Antibody Fv design against a Kaistella carnis thioredoxin-like protein

The target was the thioredoxin-like fold domain-containing protein from Kaistella carnis, possibly a single domain of it.

Target sequence: MSCKIILKNAAISALIFGSSWCSACPEELLQISGLYSKWKEQGVEVVFVSLDTDAEVFKNFVERFPFVSISDYKKWESSAVKNYHIFETPTIFFAG

Starting Fv, numbered sequentially along each chain: VH: QVQLVESGGGVVQPGRSLRLSCASSGFTFSKGTIHWVRQPPGKGLEWVAFIHLLIDFSYYSDSVKGRFTISRDNSKNTVYLQMNSLRAEDTALYYCARASASKKTGSYFEYWGQGTLVTVSS VL: EIVLTQSPSSLSASVQDRVTITCRASQVVDSDLAWFQQKPGKAPKLLIYAASNLQSGVPSRFRGSGSGTDFTLTISSLQPEDFATYYCQQNFEGPQTFGGGTKVDIK

Predicted complex (target, then binder):
Amino acid sequence: MSCKIILKNAAISALIFGSSWCSACPEELLQISGLYSKWKEQGVEVVFVSLDTDAEVFKNFVERFPFVSISDYKKWESSAVKNYHIFETPTIFFAG
Amino acid sequence: QVQLVESGGGVVQPGRSLRLSCASSGFTFSKGTIHWVRQPPGKGLEWVAFIHLLIDFSYYSDSVKGRFTISRDNSKNTVYLQMNSLRAEDTALYYCARASASKKTGSYFEYWGQGTLVTVSS
Amino acid sequence: EIVLTQSPSSLSASVQDRVTITCRASQVVDSDLAWFQQKPGKAPKLLIYAASNLQSGVPSRFRGSGSGTDFTLTISSLQPEDFATYYCQQNFEGPQTFGGGTKVDIK
């Protein structure tokens, strides 16, 4: 367990950056899926930010994960990728 | 030691089907990806498709989408490529390759099989 | 899809020459580029990953450099066993693509 959050009254978001073609992404996404109900109970919102550019590929990939998944279909040109300086996947950020 | 061995290649007429096998050993068949990469005789490498080993998800190149299907049998540590409606341009040496689940070095094809030749001719 | 253009398409060089091969991507791929060596009748072998990292077991005479769209594979002192075709490959986005190859012949 790489992260321990002391939850307060404010919502916290866990942003996961990844893609359908990322070989390492399914393992991390499944590990977070296993934590999701406990994290949600503790007030942590989980969002997967996908780098996929094909909408059907994206939907097919994310349908197995319990958390919210989003994509602007701009891959590495995404403003979120640039603003967070994402250089590898998977990468997780916590924001409160 | 990781090993990948392809089989199932042969000579077939256009419109027919073949199923290739990629048998693996020396690693846990539980994570990372297996890719199919083909090389027409005397030509370069072309990526064909991949399957994630941890989840049921596959992705295909536009040139084979709708005709080829990737599947697996975890009990045999084997990935399959079902090739339907074969065309002359599908003639190639077909390799399988593994990309690890490493976050820092993943998606690079560290291990390759020897290839299995598919010839589509009338 | 991202097109990778390798140059030259072929070259001849003498043992101990310095050889430089380039790969240009049609759009930015950051450092998500690999180099492979393929000898006749053999499967490709990974040499360089993430543009500049030497794969385990690969001789130190191989060096990768570059980022963005322009990448270089350098062999600092060509050896007889380096006769092969070299391919670049991007894994910045799916579908992943390969360059057209550079054949290196030993004089």
């Amino acid at each position: 367990m790489s992260c321990k959050i002391i939850l307060k009254n404010a919502a916290i978001s866990a942003l996961i950056f990844g893609s359908s073609w990322c070989s390492a992404c399914p393992e991390e996404l499944l590990q977070i899926s296993g934590l999701y109900s406990k994290w949600k109970e503790q007030g942590v919102e989980v969002v997967f930010v996908s780098l996929d550019t094909d909408a059907e590929v994206f939907k097919n990939f994310v349908e197995r994960f319990p958390f919210v998944s989003i994509s602007d279909y701009k891959k590495w040109e995404s403003s979120a990728v640039k603003n967070y300086h994402i250089f590898e996947t998977p990468t997780i950020f916590f924001a409160g | 030691q990781v090993q990948l061995v392809e089989s199932g290649g042969g000579v077939v007429q256009p419109g027919r089907s073949l199923r290739l096998s990629c048998a693996s050993s020396g690693f846990t068949f539980s994570k990372g990806t297996i890719h199919w990469v083909r090389q027409p005789p005397g030509k370069g490498l072309e990526w064909v498709a991949f399957i994630h080993l941890l989840i049921d998800f596959s992705y295909y190149s536009d040139s084979v989408k709708g005709r080829f299907t990737i599947s697996r049998d975890n009990s045999k540590n084997t990935v399959y490529l079902q090739m339907n409606s074969l065309r002359a341009e599908d003639t190639a040496l077909y390799y399988c390759a593994r990309a690890s689940a490493s976050k820092k070095t993943g998606s690079y094809f560290e291990y390759w099989g020897q290839g299995t030749l598919v010839t589509v001719s009338s | 899809e991202i097109v990778l253009t390798q140059s030259p398409s072929s070259l001849s060089a003498s043992v101990q020459d310095r050889v430089t091969i380039t790969c240009r991507a049609s759009q930015v791929v950051d450092s998500d580029l690999a180099w492979f060596q393929q000898k006749p009748g053999k499967a490709p072998k990974l040499l360089i990953y993430a543009a500049s990292n030497l794969q385990s077991g690969v001789p130190s005479r191989f060096r990768g450099s570059g980022s963005g769209t322009d990448f270089t594979l350098t062999i600092s002192s060509l050896q007889p066993e380096d006769f092969a075709t070299y391919y670049c490959q991007q894994n910045f986005e799916g579908p992943q693509t390969f360059g057209g190859g550079t054949k290196v012949d030993i004089k």

All structures and outcomes here were computed, and none has been checked by experiment.

1. The first candidate was heavy L54I, in CDR-H2, where the leucine lay against target P26, E27 and L30. In simulations of the complex, it was predicted to bind about as favorably as the baseline, the starting design, and was not kept. Isoleucine covered the same helical patch, and the heavy I55 backbone gained a hydrogen bond to target R64. The patch seemed indifferent to where the side chain branched.

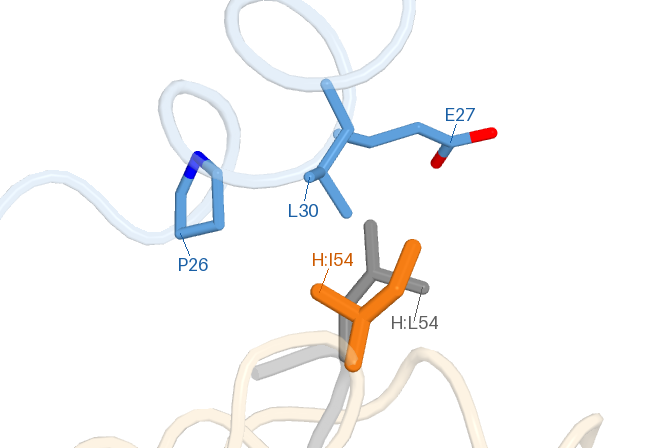
Heavy L54I beside target P26, E27 and L30, with the old side chain gray, the new one orange and target residues blue. Each close-up shows one of several predicted models, with close polar atoms joined by dashes; the text counts only contacts that most of the models share.

2. Heavy T33V was paired with light F92Y. The threonine hydrogen-bonded to target S23, and the phenylalanine rested on target K75 and W76. Predicted binding got much worse, and the pair was dropped. The model could not place the Fv reliably, leaving no contacts to read. Valine lacks the hydroxyl that S23 could pair with, but the hydroxyl added by tyrosine might also have been responsible.

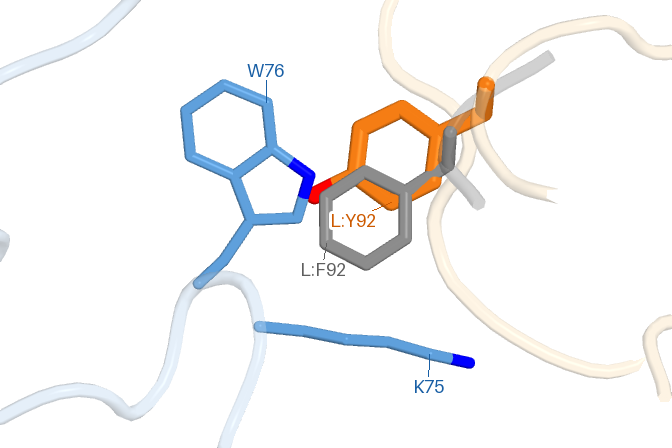
Light F92Y with target K75 and W76.

3. Heavy F57Y and heavy Y59N both altered CDR-H2. The phenylalanine sat against target S20, N60 and F61, and the tyrosine against target V57. Predicted engagement remained about steady, and the baseline stood. Heavy Y57 kept the old contacts and reached target R64, while heavy N59 only grazed V57. Either both edits mattered little, or a small gain offset a small loss.

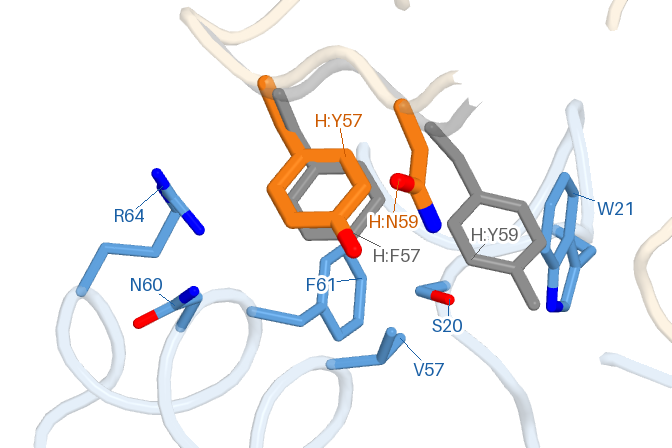
Heavy F57Y and Y59N among target S20, W21, V57, N60, F61 and R64.

4. Next came heavy I55L with heavy D56N. The isoleucine nestled among target P26, L30, F61 and R64, and the aspartate's backbone hydrogen-bonded to R64. This variant was predicted to bind far less favorably than the baseline and was set aside. No dependable arrangement of the complex emerged. The largely hydrophobic site may have needed isoleucine's shape, or losing a negative charge near the arginine may have hurt.

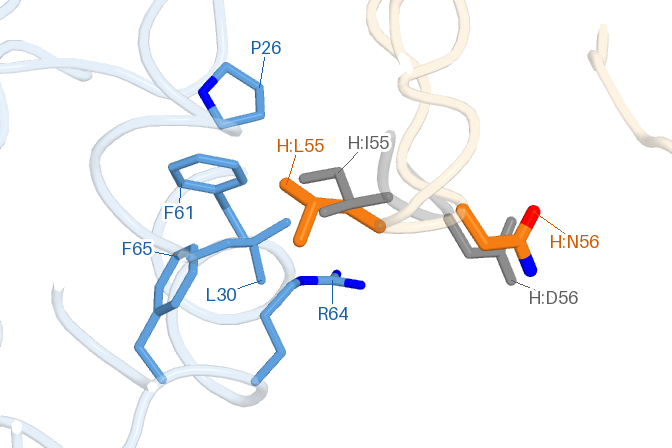
Heavy I55L and D56N with target P26, L30, F61, R64 and F65.

5. Heavy Y59Q replaced the ring touching target V57, and light E93Y replaced a CDR-L3 glutamate lying against target K75. Modelled binding stayed about where it was, so neither was retained. The glutamine still met V57, the new tyrosine touched both K75 and target T53, and the light N91 backbone gained a hydrogen bond to target W21. Heavy position 59 apparently could do without a ring, and the extra contacts brought no net benefit.

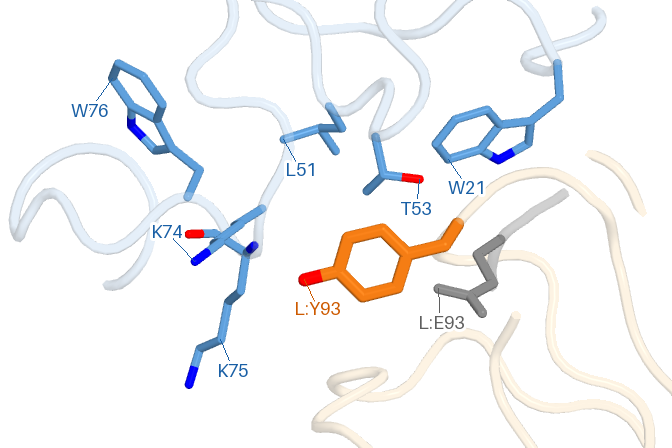
Light E93Y near target W21, L51, T53, K74, K75 and W76.

6. Heavy D56E was combined with light D30G. The heavy aspartate held target R64 through its backbone, while the light one, in CDR-L1, had no lasting contact. Computed engagement strengthened, and this candidate became the baseline. Heavy E56 kept the backbone bond and light G30 stayed clear of the target, so the contacts did not explain the gain. A change in loop conformation or charge distribution might have contributed.

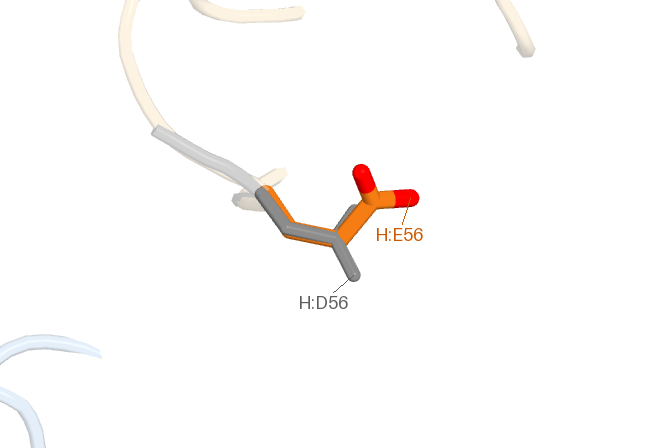
Heavy D56E, with no target residue close enough to be drawn.

7. Light F92N and light E93D changed adjacent CDR-L3 residues. The phenylalanine leaned on target K75 and W76; the glutamate, in this baseline, touched target W21 and formed a salt bridge with K75. The variant was predicted to bind more favorably than the baseline, and both edits were carried forward. Light N92 hydrogen-bonded to K75 through backbone and side chain, and light D93 preserved the salt bridge. Short polar groups probably suited this lysine, though neither edit was tested alone.

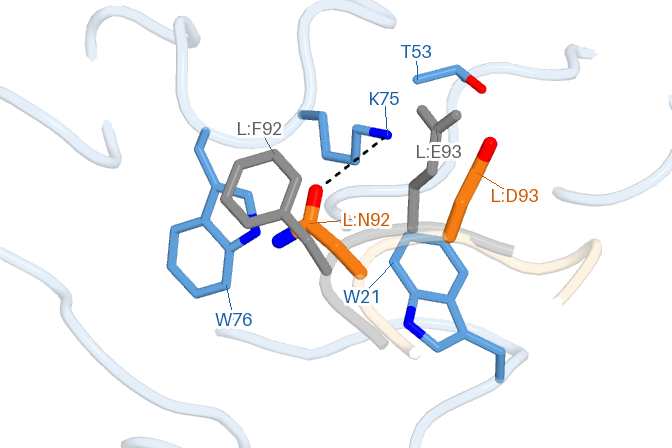
Light F92N and E93D with target W21, T53, K75 and W76.

8. This candidate joined heavy G32A to light D32Y. The glycine just brushed target S23, and the aspartate just brushed target W76. Predicted binding was essentially unchanged, and the baseline remained. The alanine made no stable contact, but the tyrosine lay on W76 and hydrogen-bonded to the target F87 backbone. Light N92 traded a hydrogen bond to target K75 for one to W76, and the backbone bond to target R64 moved from heavy E56 to heavy I55. These gains and losses may have cancelled.

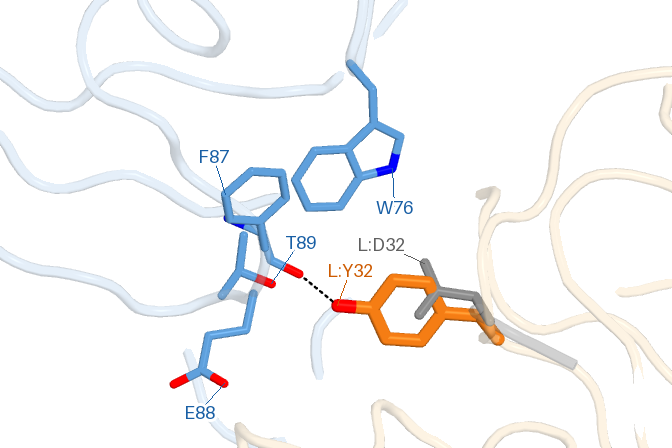
Light D32Y beside target W76, F87, E88 and T89.

9. Heavy L54T and heavy A101G shortened the leucine on target P26, E27 and L30 and the CDR-H3 alanine on target A24. Modelled engagement held roughly steady, and the edits were not adopted. The threonine only skimmed its patch, as the glycine did target S23 and A24. Taken with the earlier isoleucine, this suggested that heavy position 54 contributed little through its side chain.

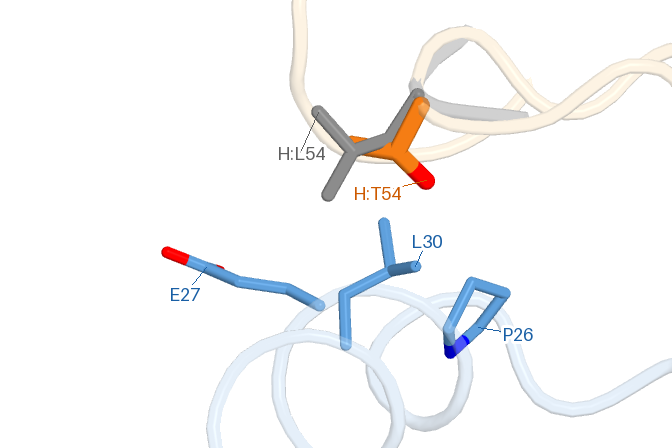
Heavy L54T with target P26, E27 and L30.

10. Heavy Y59F removed the hydroxyl from the ring on target V57, and light G94D added a side chain where glycine faintly touched target W21. The variant was predicted to bind far less favorably and was discarded. The phenylalanine still met V57, and the aspartate now pressed against W21. Since heavy position 59 had tolerated larger changes, the aspartate was the likelier cause. It may have crowded a charge against the indole or strained a turn that needed glycine.

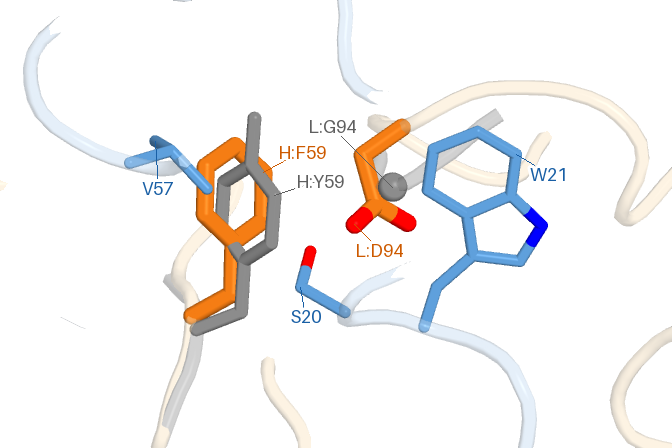
Heavy Y59F and light G94D with target S20, W21 and V57.

11. Heavy K104E and heavy S107T both fell in CDR-H3. The lysine lay against target P90, and the serine hydrogen-bonded to target S23 and the W21 backbone. Computed binding got worse, and the baseline was kept. The glutamate lost steady contact, and the threonine stayed near W21 and S23 without those hydrogen bonds. Repulsion from nearby target E88 and crowding by the threonine's methyl were both plausible.

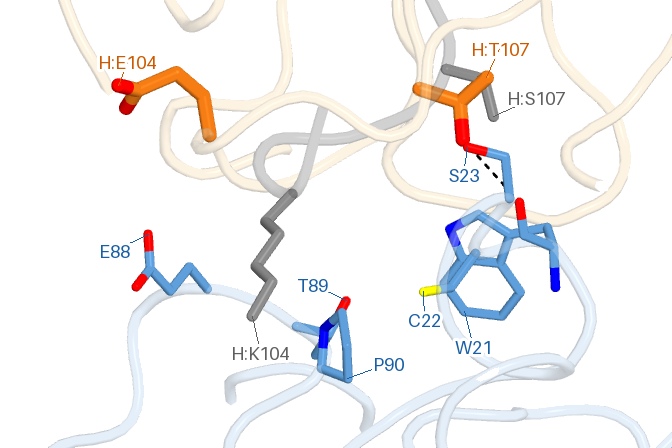
Heavy S107T and K104E with target W21, C22, S23, E88, T89 and P90.

12. Heavy H52L was tried with light N92K. The histidine hydrogen-bonded to the target S20 backbone and touched target P26, while the asparagine hydrogen-bonded to target K75. Predicted engagement faded sharply, and the pair was rejected. The complex was too uncertain to inspect. Leucine cannot make the histidine's hydrogen bond, and the lysine would bring a positive charge toward K75, so either could have done the damage.

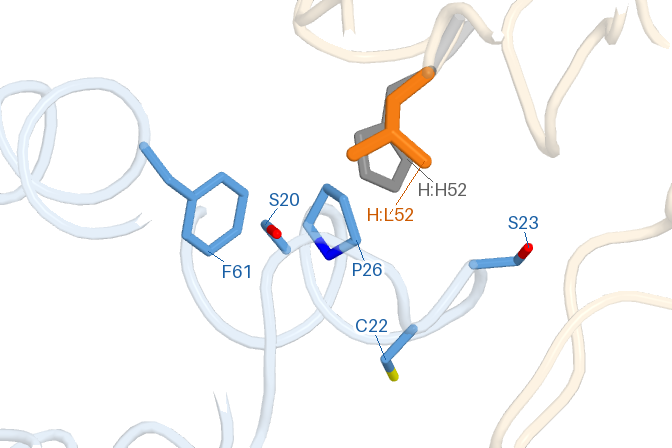
Heavy H52L with target S20, C22, S23, P26 and F61.

13. Heavy A99D was a single edit in CDR-H3, where the alanine had only fleeting contact with target S23. The variant was predicted to bind more favorably and became the baseline. The aspartate reached S23 and hydrogen-bonded to it. Heavy A101 also settled against S23, and heavy K104 gained a salt bridge with target E88. A carboxylate is a good acceptor for a serine hydroxyl, and this anchor may have helped seat the rest of the loop.

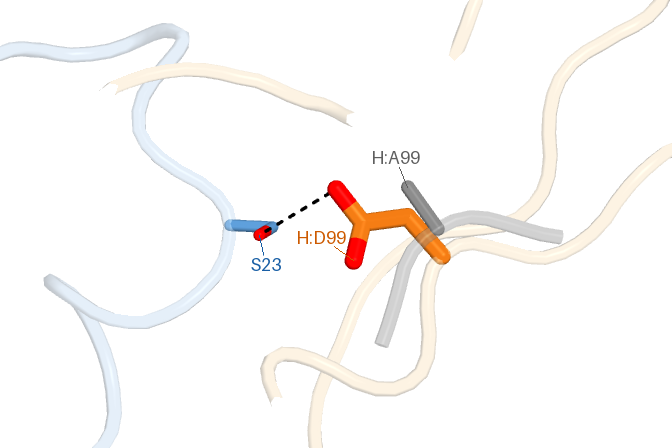
Heavy A99D with target S23.

14. Heavy F50I replaced the CDR-H2 ring lying against target W21. Modelled binding got worse, so phenylalanine stayed. The isoleucine scarcely reached W21, and heavy Y59 lost target V57. A hydrogen bond from heavy T33 to target S23 and a contact from heavy F57 to target R64 appeared but did not compensate. The indole probably needed the reach and broad face of an aromatic partner.

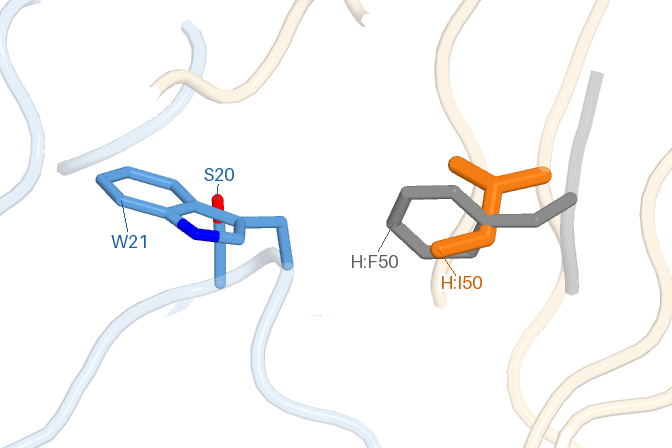
Heavy F50I with target S20 and W21.

15. Heavy K103I was paired with light D93L. The lysine had no persistent target contact in this baseline, and the aspartate formed the salt bridge with target K75. Computed engagement fell steeply, and neither edit was kept. The model found no trustworthy placement for the Fv. Losing the salt bridge was one possible cause, but an uncharged tyrosine had been tolerated there in an earlier background, so leucine's shape or an effect of isoleucine on CDR-H3 could also have mattered.

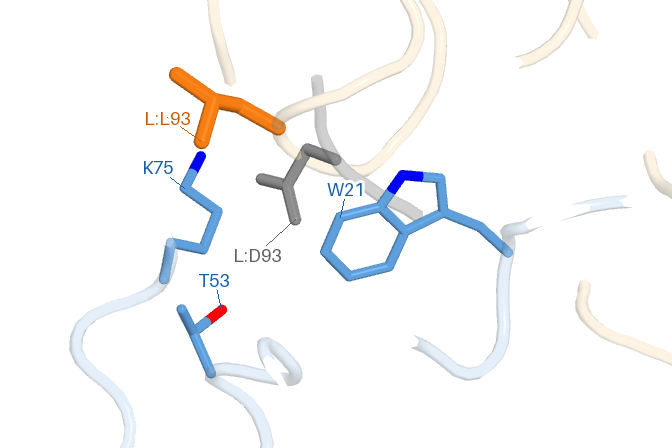
Light D93L laid onto the baseline's pose, with target W21, T53 and K75.

The best design was candidate 13, carrying heavy D56E and A99D with light D30G, F92N and E93D. It was predicted to bind far better than the starting Fv, with a confidently modelled interface.

Final Fv: VH: QVQLVESGGGVVQPGRSLRLSCASSGFTFSKGTIHWVRQPPGKGLEWVAFIHLLIEFSYYSDSVKGRFTISRDNSKNTVYLQMNSLRAEDTALYYCARDSASKKTGSYFEYWGQGTLVTVSS VL: EIVLTQSPSSLSASVQDRVTITCRASQVVGSDLAWFQQKPGKAPKLLIYAASNLQSGVPSRFRGSGSGTDFTLTISSLQPEDFATYYCQQNNDGPQTFGGGTKVDIK

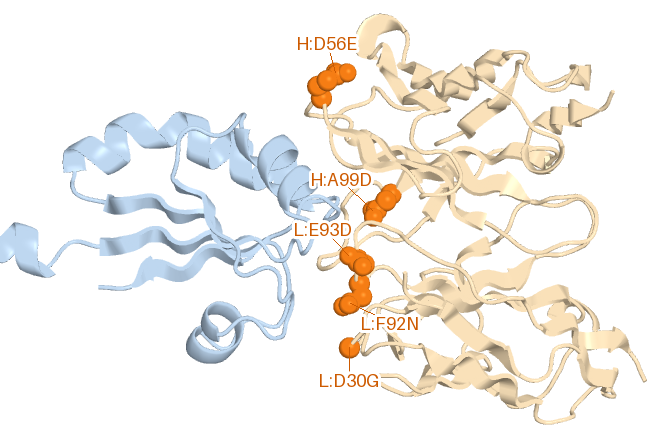
The final complex, with the target pale blue, the binder pale orange and side chains that differ from the start as orange spheres.

The predictions favored close, well-matched partners for the target loop from S20 to S23. Single edits gave the clearest evidence: an aromatic ring at heavy 50 for W21 and an aspartate at heavy 99 for S23. The best design also hydrogen-bonded to that loop's backbone through heavy H52, heavy S107 and light N91, and kept heavy T33 against S23.

On the target's helical face around P26, L30 and F61, the favored designs retained hydrophobic heavy I55 and aromatic heavy F57, with the heavy E56 backbone holding R64. Elsewhere they matched charges, with light D93 and polar light N92 at target K75, heavy K104 at target E88, and heavy K31 at target E27. Heavy T105 added hydrogen bonds to the target T89 backbone, although it was never varied.

Heavy 54 and 59 appeared permissive, and extra contacts from tyrosines at light 32 or 93 brought no predicted net gain. The predictions argued against replacing the heavy 50 ring with isoleucine. Less certainly, because those edits came in pairs, they argued against stripping polar groups from heavy 33 or 52, disturbing heavy 55 or 107, placing like charges opposite target K75 or E88, and putting an aspartate at light 94 beside target W21.